Student: A phenylalanine sits in a loop at this binding site, with isoleucines and acidic residues nearby. The target is a HicB-like antitoxin domain-containing protein from Chlamydomonadales, and the binder is a 64-residue minibinder.

Target sequence: MQTGKKVADDMSQGSSSNYSSVEELRGRSYPVCLRKHIVDGIVSAIFPQFSFGIGSGESEEEALDDAAYILAIGLEDMVKGREEIPPPLDLDAAKVLMLDLGLSDKGVEESWAQVQVKPECLAKGT

Starting binder: MLSPEEKEEKMKELRRAIRILERRIEEYLEEHPEKSEEHQKSFIRFVEEHIDMLKNQLEKLEAQ

Structure prediction before any mutation:
Amino acid sequence: MQTGKKVADDMSQGSSSNYSSVEELRGRSYPVCLRKHIVDGIVSAIFPQFSFGIGSGESEEEALDDAAYILAIGLEDMVKGREEIPPPLDLDAAKVLMLDLGLSDKGVEESWAQVQVKPECLAKGT
Amino acid sequence: MLSPEEKEEKMKELRRAIRILERRIEEYLEEHPEKSEEHQKSFIRFVEEHIDMLKNQLEKLEAQ
Repeated sequence: MQTGKKVADDMSQGSSSNYSSVEELRGRSYPVCLRKHIVDGIVSAIFPQFSFGIGSGESEEEALDDAAYILAIGLEDMVKGREEIPPPLDLDAAKVLMLDLGLSDKGVEESWAQVQVKPECLAKGT
Repeated sequence: MLSPEEKEEKMKELRRAIRILERRIEEYLEEHPEKSEEHQKSFIRFVEEHIDMLKNQLEKLEAQ
């Protein structure tokens, strides 16, 4: 017996919206802050809009690939939890949120990129 | 001052993030056995520091 929670609130965006699957978010891009740590060469990628949204790598490319992975994973968790998915912020708003995290900027080179939602990342475990 | 609804939503967000990131640490070593011990430690430390930040934010909200 199933009562699917088929929620009519799964609307398109324009504002925050609920979605039925990460596939519906394909093509969205969210701003990410890249932080290159000078001492150890590790690059972190931080999505200010998503508390789960951190990626890491030994290069910017690797960190961005990891960021795309964690973005898809976290968005799937939110979709399964019927959480609203915020629309992407513009860069200025994203920078404000990034400052609120209170991270040290010592020994760090910062830059910004856009990371697309890639539902393919969810199939890696198969 | 956050409304009760905003506070509850933020706390839910923080708990989700902590859960996801803790699982990620558990899976990292299985997924990247090829990385040197130094890089594995750096990744884990980076993620653990972020988790600690989120836990501090959560504790502040729970105390309000």

How is each substitution judged?

Tutor: Every structure and effect comes from computation, with nothing measured in a lab. Each mutant is made from the running best, initially the starting binder, and compared with it.

Student: How is the thermodynamic favourability of binding affected by R24->N?

Tutor: It is predicted to drop sharply. On the binder's first helix, R24 forms a salt bridge with target D66 and a hydrogen bond to the backbone of target I54. Asparagine is neutral and probably too short to replace it. The mutant cannot be placed reliably, so that explanation rests on the old contacts.

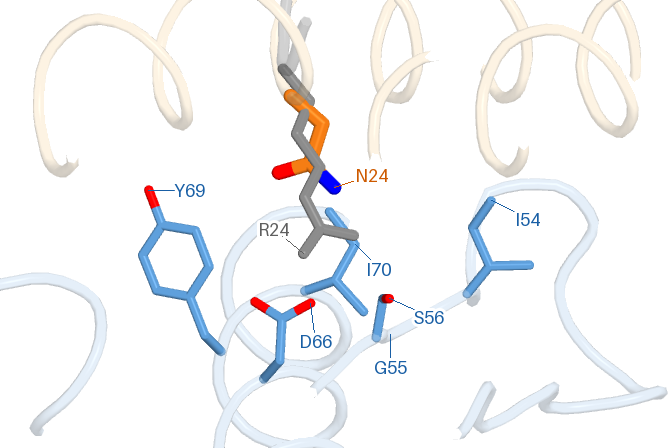
R24->N laid onto the earlier pose near target I54 and D66, with the old side chain gray, the new one orange and target residues blue. Throughout, dashed lines are the polar contacts of just the one model drawn; the description keeps to bonds found in a majority of the models.

Student: Is the R16->K mutant a poorer binder than the running best?

Tutor: Yes, it is predicted to be far poorer. Binder R16, also on the first helix, lies against target D77, M78 and E83 and pairs with both acids. Lysine keeps the charge but yields no dependable pose, suggesting that arginine's broad, branched tip matters for spanning them.

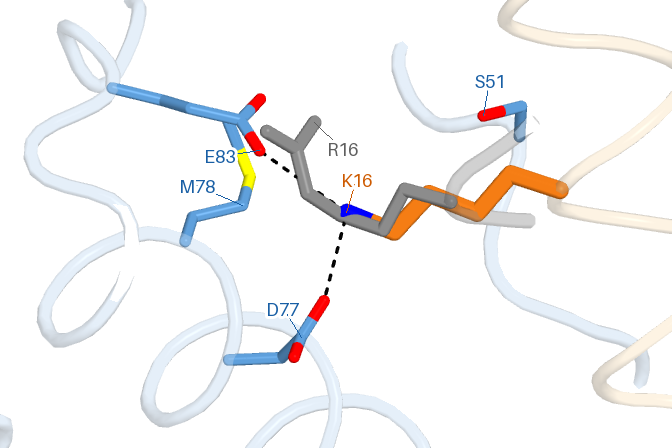
R16->K beside target D77, M78 and E83.

Student: With E13->T, does the binder become less sticky?

Tutor: Yes, much less sticky in the prediction. Binder E13 rests against target S51 in a loop and hydrogen-bonds to it. Threonine branches close to the backbone and may sit badly in this helix, though the mutant's placement is too uncertain to show the cause.

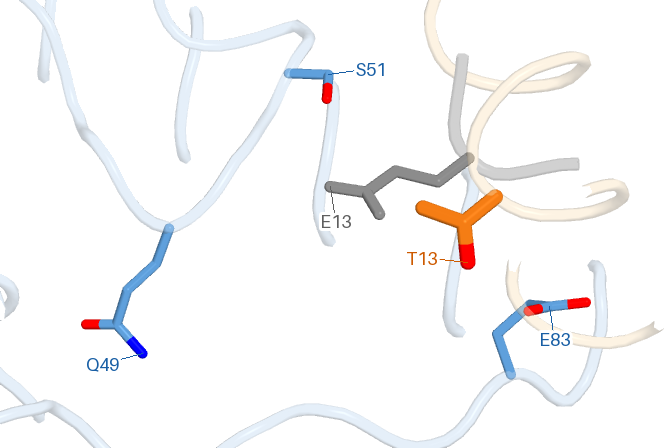
E13->T near target Q49, S51 and E83.

Student: Does E13->H with R16->F leave binding intact?

Tutor: No, predicted binding is badly impaired, and no clear arrangement emerges. Phenylalanine cannot reproduce the salt bridges to target D77 and E83, while histidine changes the partner of target S51. Either could contribute.

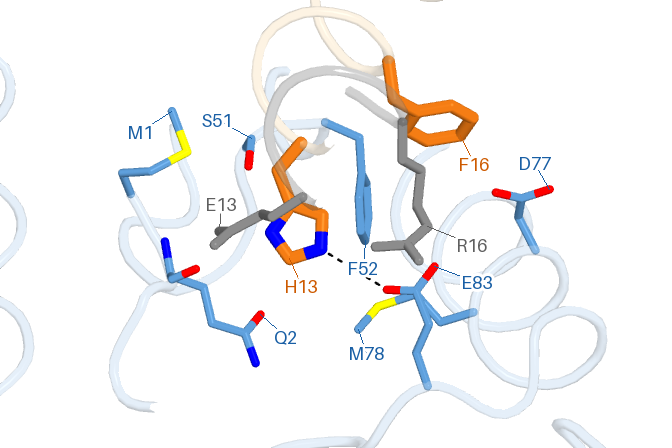
R16->F and E13->H near target S51, F52, D77, M78 and E83.

Student: Weaker or stronger: the binder with R16->N?

Tutor: Far weaker, as modelled, with no trustworthy pose. Asparagine is polar, but it presumably lacks both the reach and the charge to engage target D77 and E83.

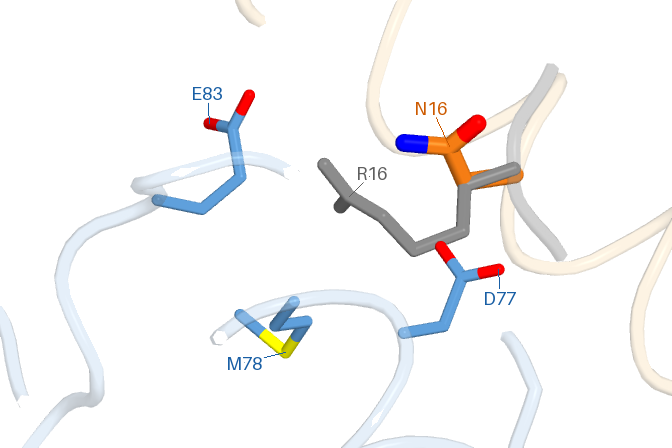
R16->N laid onto the earlier pose by target D77, M78 and E83.

Student: True or false: M53->E would outperform the running best.

Tutor: False, it is expected to underperform. M53, on the binder's second helix, only grazes target L101, and glutamate finds no lasting partner. Packing also disappears between binder V47 and target I54, and between binder R16 and target E83. A charge at this greasy edge may disturb the fit.

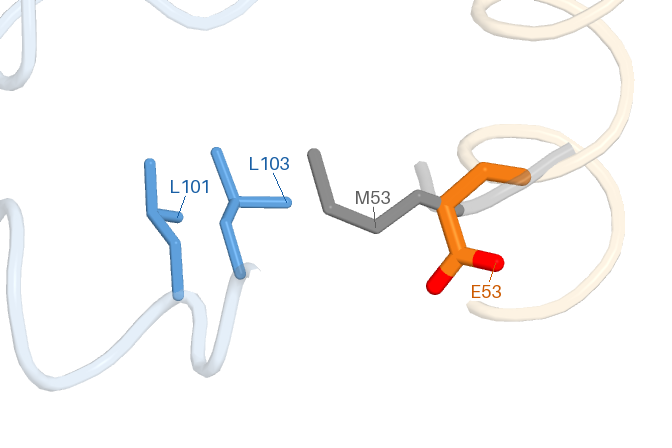
M53->E near target L101 and L103.

Student: What happens to the favourability of binding with K10->N and R19->G?

Tutor: The computed favourability falls steeply, leaving the pose unresolved. Binder K10 merely brushes target S51, whereas binder R19 forms a salt bridge with target D77. Glycine removes that charge and may loosen the first helix, but the two effects are not separated.

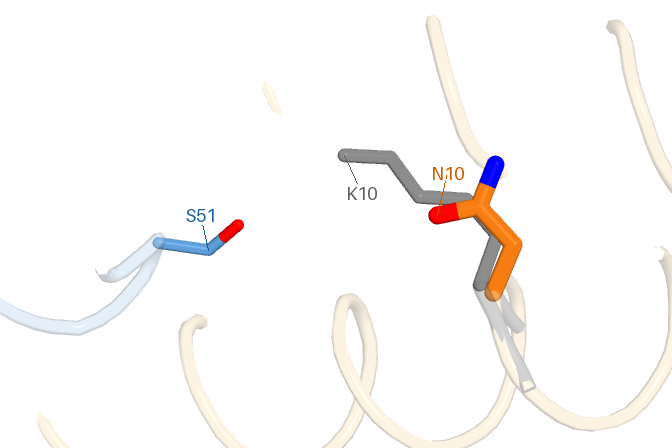
K10->N laid onto the earlier pose beside target S51.

Student: Is the mutant with A17->R and R24->K a poorer binder?

Tutor: Yes, far poorer by prediction, with no reliable placement. The binder's small A17 tucks against target S51 and F52, where arginine may be too bulky. Lysine may also fail to match binder R24's links to target D66 and I54.

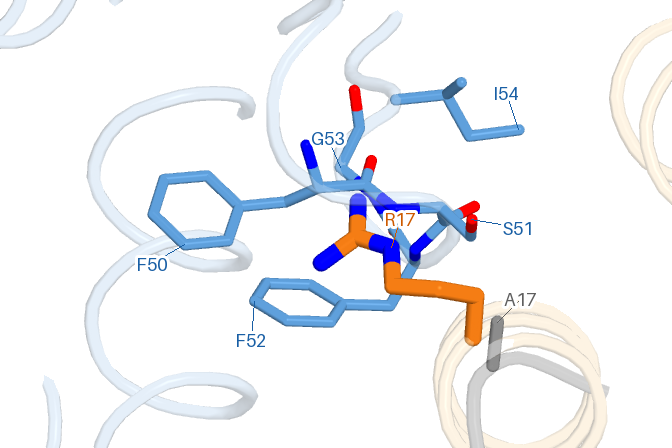
A17->R laid onto the earlier pose near target S51, F52 and I54.

Student: Do K35->R and H39->N make the binder less sticky?

Tutor: Yes, it is modelled as less sticky. In the binder's loop, arginine keeps lysine's salt bridge to target E62 and adds one to target E58. On the second helix, asparagine gives up histidine's hydrogen bond to target E58 and touches target I42 instead. Binder R16 and V47 lose some packing too, so the added bridge apparently does not cover the losses.

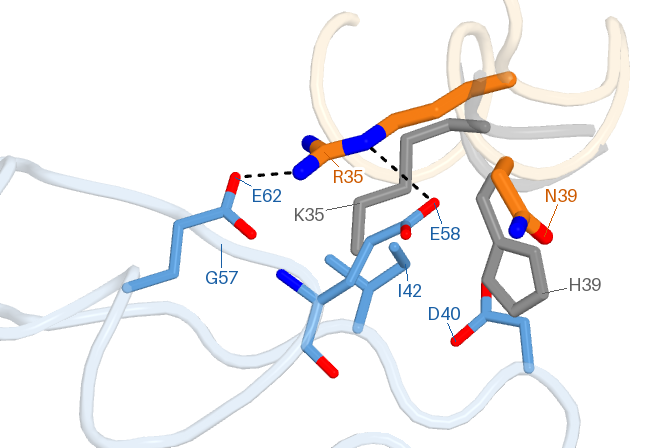
K35->R and H39->N near target I42, E58 and E62, with the old binder laid onto the new pose.

Student: Does binding stay intact with A17->S and I20->V?

Tutor: No, it is predicted to suffer greatly, and the pose becomes uncertain. Binder A17 and I20 both press on target F52. Making one more polar and the other shorter may spoil the cover over that ring.

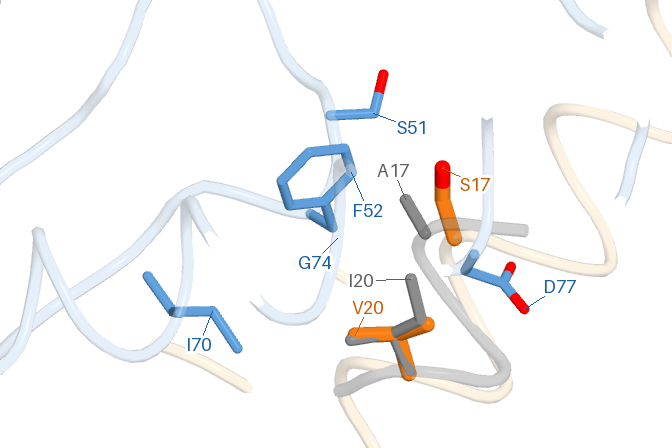
I20->V and A17->S near target S51, F52 and D77.

Student: Weaker or stronger: R24->L with L54->F?

Tutor: Much weaker in the prediction, without a credible pose. Leucine cannot make binder R24's salt bridge or side-chain hydrogen bond. Binder L54 scarcely reaches target S51, though a larger ring there could also interfere.

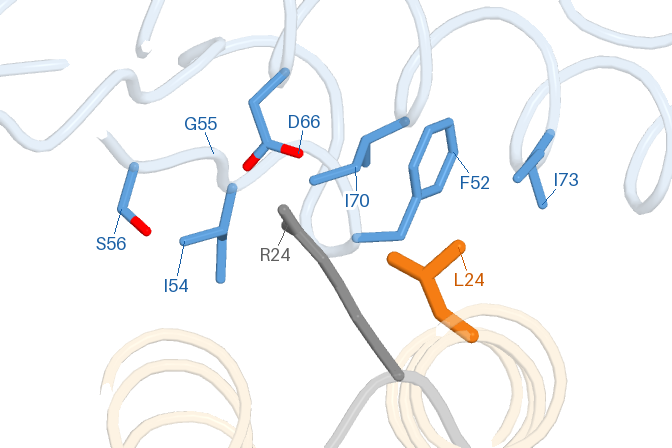
R24->L near target I54, D66 and I70.

Student: True or false: F43->L would outperform the running best.

Tutor: True, by a large predicted margin, and it becomes the running best. On the binder's second helix, F43 lies against target S56. Leucine settles against target G57, with a backbone hydrogen bond to target S56. Binder R24 gains packing on target Y69 and I70, and binder E27 hydrogen-bonds to that tyrosine, although binder R16 and F46 lose some packing. The smaller side chain may let both helices seat better.

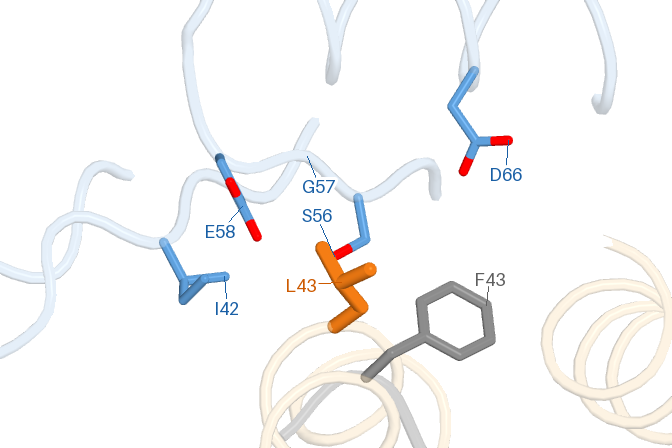
F43->L beside target S56, G57 and E58.

Student: How does L43->A affect the favourability of binding?

Tutor: It is essentially unaffected in the prediction, and leucine stays. Alanine makes only glancing contact with target S56. The earlier gain may therefore owe more to removing phenylalanine's bulk than to leucine's own contacts.

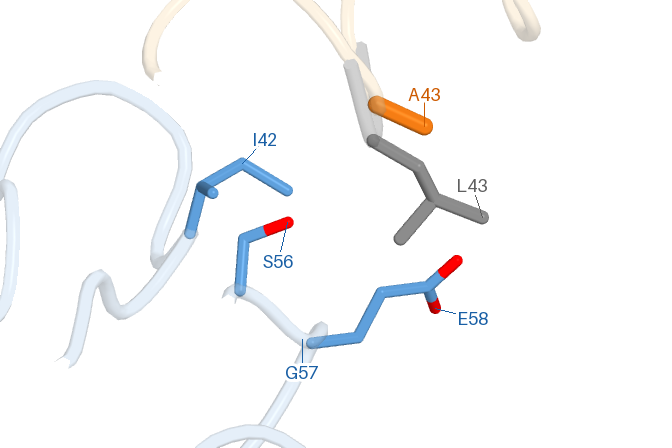
L43->A beside target S56 and G57.

Student: Is L21->Y a poorer binder than the running best?

Tutor: Yes, a far poorer one as computed. L21, on the binder's first helix, nestles among target F52, I54 and I70. Tyrosine is probably too large or polar for that hydrophobic patch, though there is no dependable pose to confirm it.

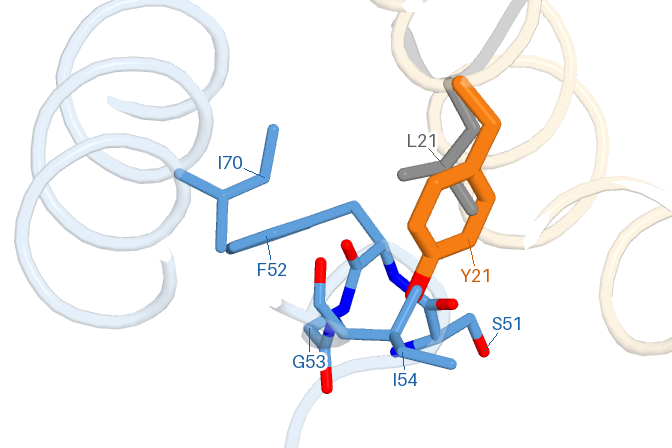
L21->Y laid onto the earlier pose among target F52, I54 and I70.

Student: With I20->V and H50->P, does the binder become less sticky?

Tutor: Yes, predicted stickiness drops greatly. Valine keeps contact with target F52 and D77 and also meets target I70, I73 and G74. Proline still touches target I54, but loses histidine's hydrogen bond to the backbone of target S51 and may distort the second helix. Valine is not cleared, however, since both mutants containing it fare badly.

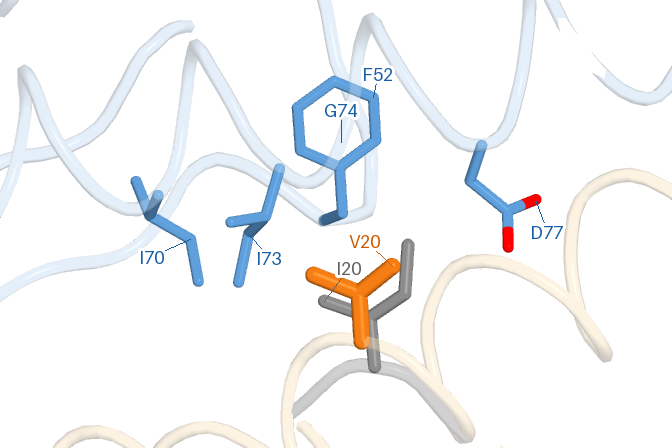
I20->V among target F52, I70, I73, G74 and D77.

Student: Does H39->Y with F46->E leave binding intact?

Tutor: Yes, and predicted binding improves, so both join L43 in the running best. Tyrosine preserves histidine's hydrogen bond and packing with target E58. Farther along the second helix, binder F46 leans on target H37 and I42, whereas glutamate forms a salt bridge with target R35 and hydrogen bonds with target H37 and S44. That polar match plausibly helps, but neither substitution is tried alone.

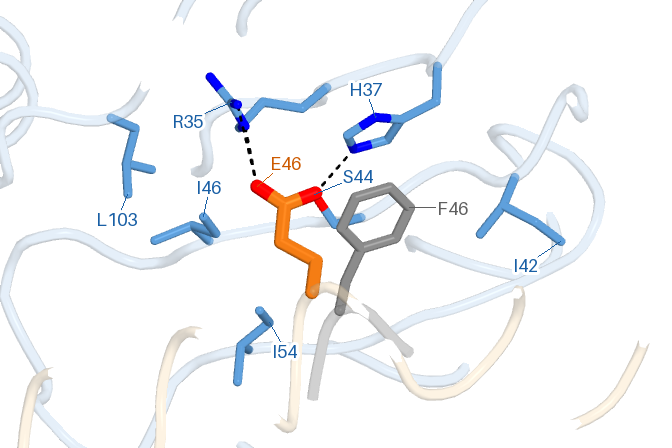
F46->E near target R35, H37, I42 and S44.

Student: Weaker or stronger: R24->Y with K35->R?

Tutor: Far weaker, the prediction says. Tyrosine still lies against target Y69 and I70, but replaces the salt bridge to target D66 with a hydrogen bond. The binder's new R35 pairs with target E58, yet binder Y28 and L43 lose their hydrogen bonds to target S56. Losing the charge at binder position 24 is a likely contributor.

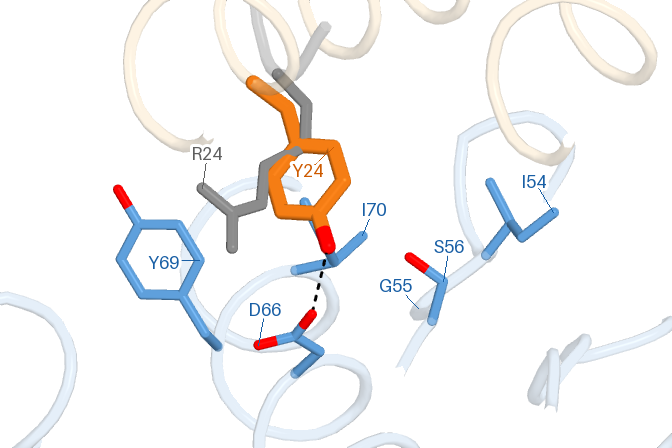
R24->Y near target S56, D66, Y69 and I70.

Student: True or false: R24->Y with M53->H would outperform the running best.

Tutor: False, it is expected to fall far short. Tyrosine again trades the salt bridge for a hydrogen bond, and histidine loses methionine's faint contact with target L101. Binder Y28 also loses its hydrogen bonds to target S56 and D66. Both tyrosine mutants thus disturb this neighbour, although each carries a second substitution.

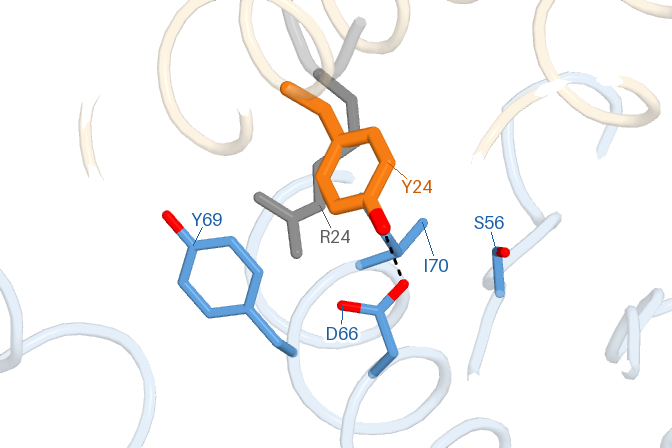
R24->Y alongside target S56, D66, Y69 and I70.

Student: How is the favourability of binding affected by E13->G with Q57->E?

Tutor: It is predicted to stay about level, so the running best is unchanged. Binder position 57 has no stable target contact either way. Glycine gives up the hydrogen bond to target S51, suggesting that bond is dispensable. The contacts therefore do not explain why threonine fares so poorly there.

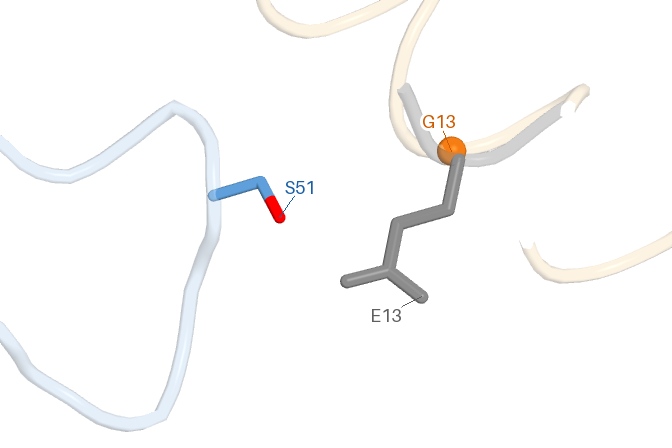
E13->G beside target S51.

Student: Which design is best overall?

Tutor: The one carrying F43->L, H39->Y and F46->E. It is predicted to bind far better than the start, with a confidently modelled interface.

Final binder: MLSPEEKEEKMKELRRAIRILERRIEEYLEEHPEKSEEYQKSLIREVEEHIDMLKNQLEKLEAQ

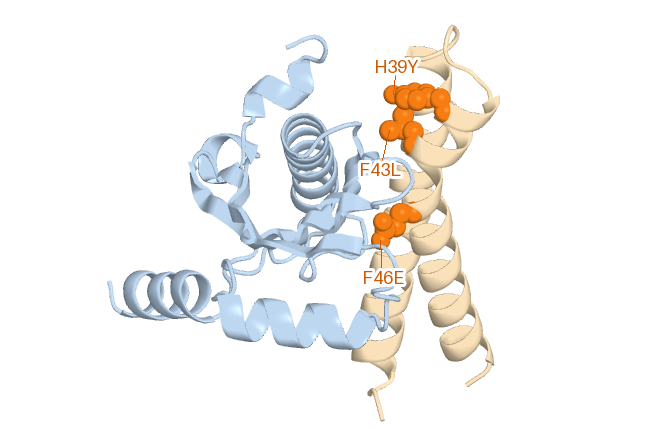
The final complex, with the target pale blue, the binder pale orange and the side chains changed by F43->L, H39->Y and F46->E as orange spheres.

Student: What does this target want from a binder?

Tutor: On the binder's first helix, the predictions favor small A17 and aliphatic I20 and L21 over the patch formed by target F52, I54 and I70. Arginines flank them: binder R16 pairs with target D77 and E83, binder R19 with target D77, and binder R24 with target D66. Single substitutions support R16, L21 and R24 most directly.

On the second helix, they favor leucine or alanine over phenylalanine at position 43, facing target S56. They also favor binder Y39 and E46 together, the tyrosine bonding to target E58 and the acid to target R35, H37 and S44, with binder H50 kept against the target's backbone.

They disfavor replacing binder R16, even with lysine, or binder R24. Other things to avoid in the binder are tyrosine at 21, threonine at 13, glutamate at 53 and, less certainly, glycine at 19 or proline at 50.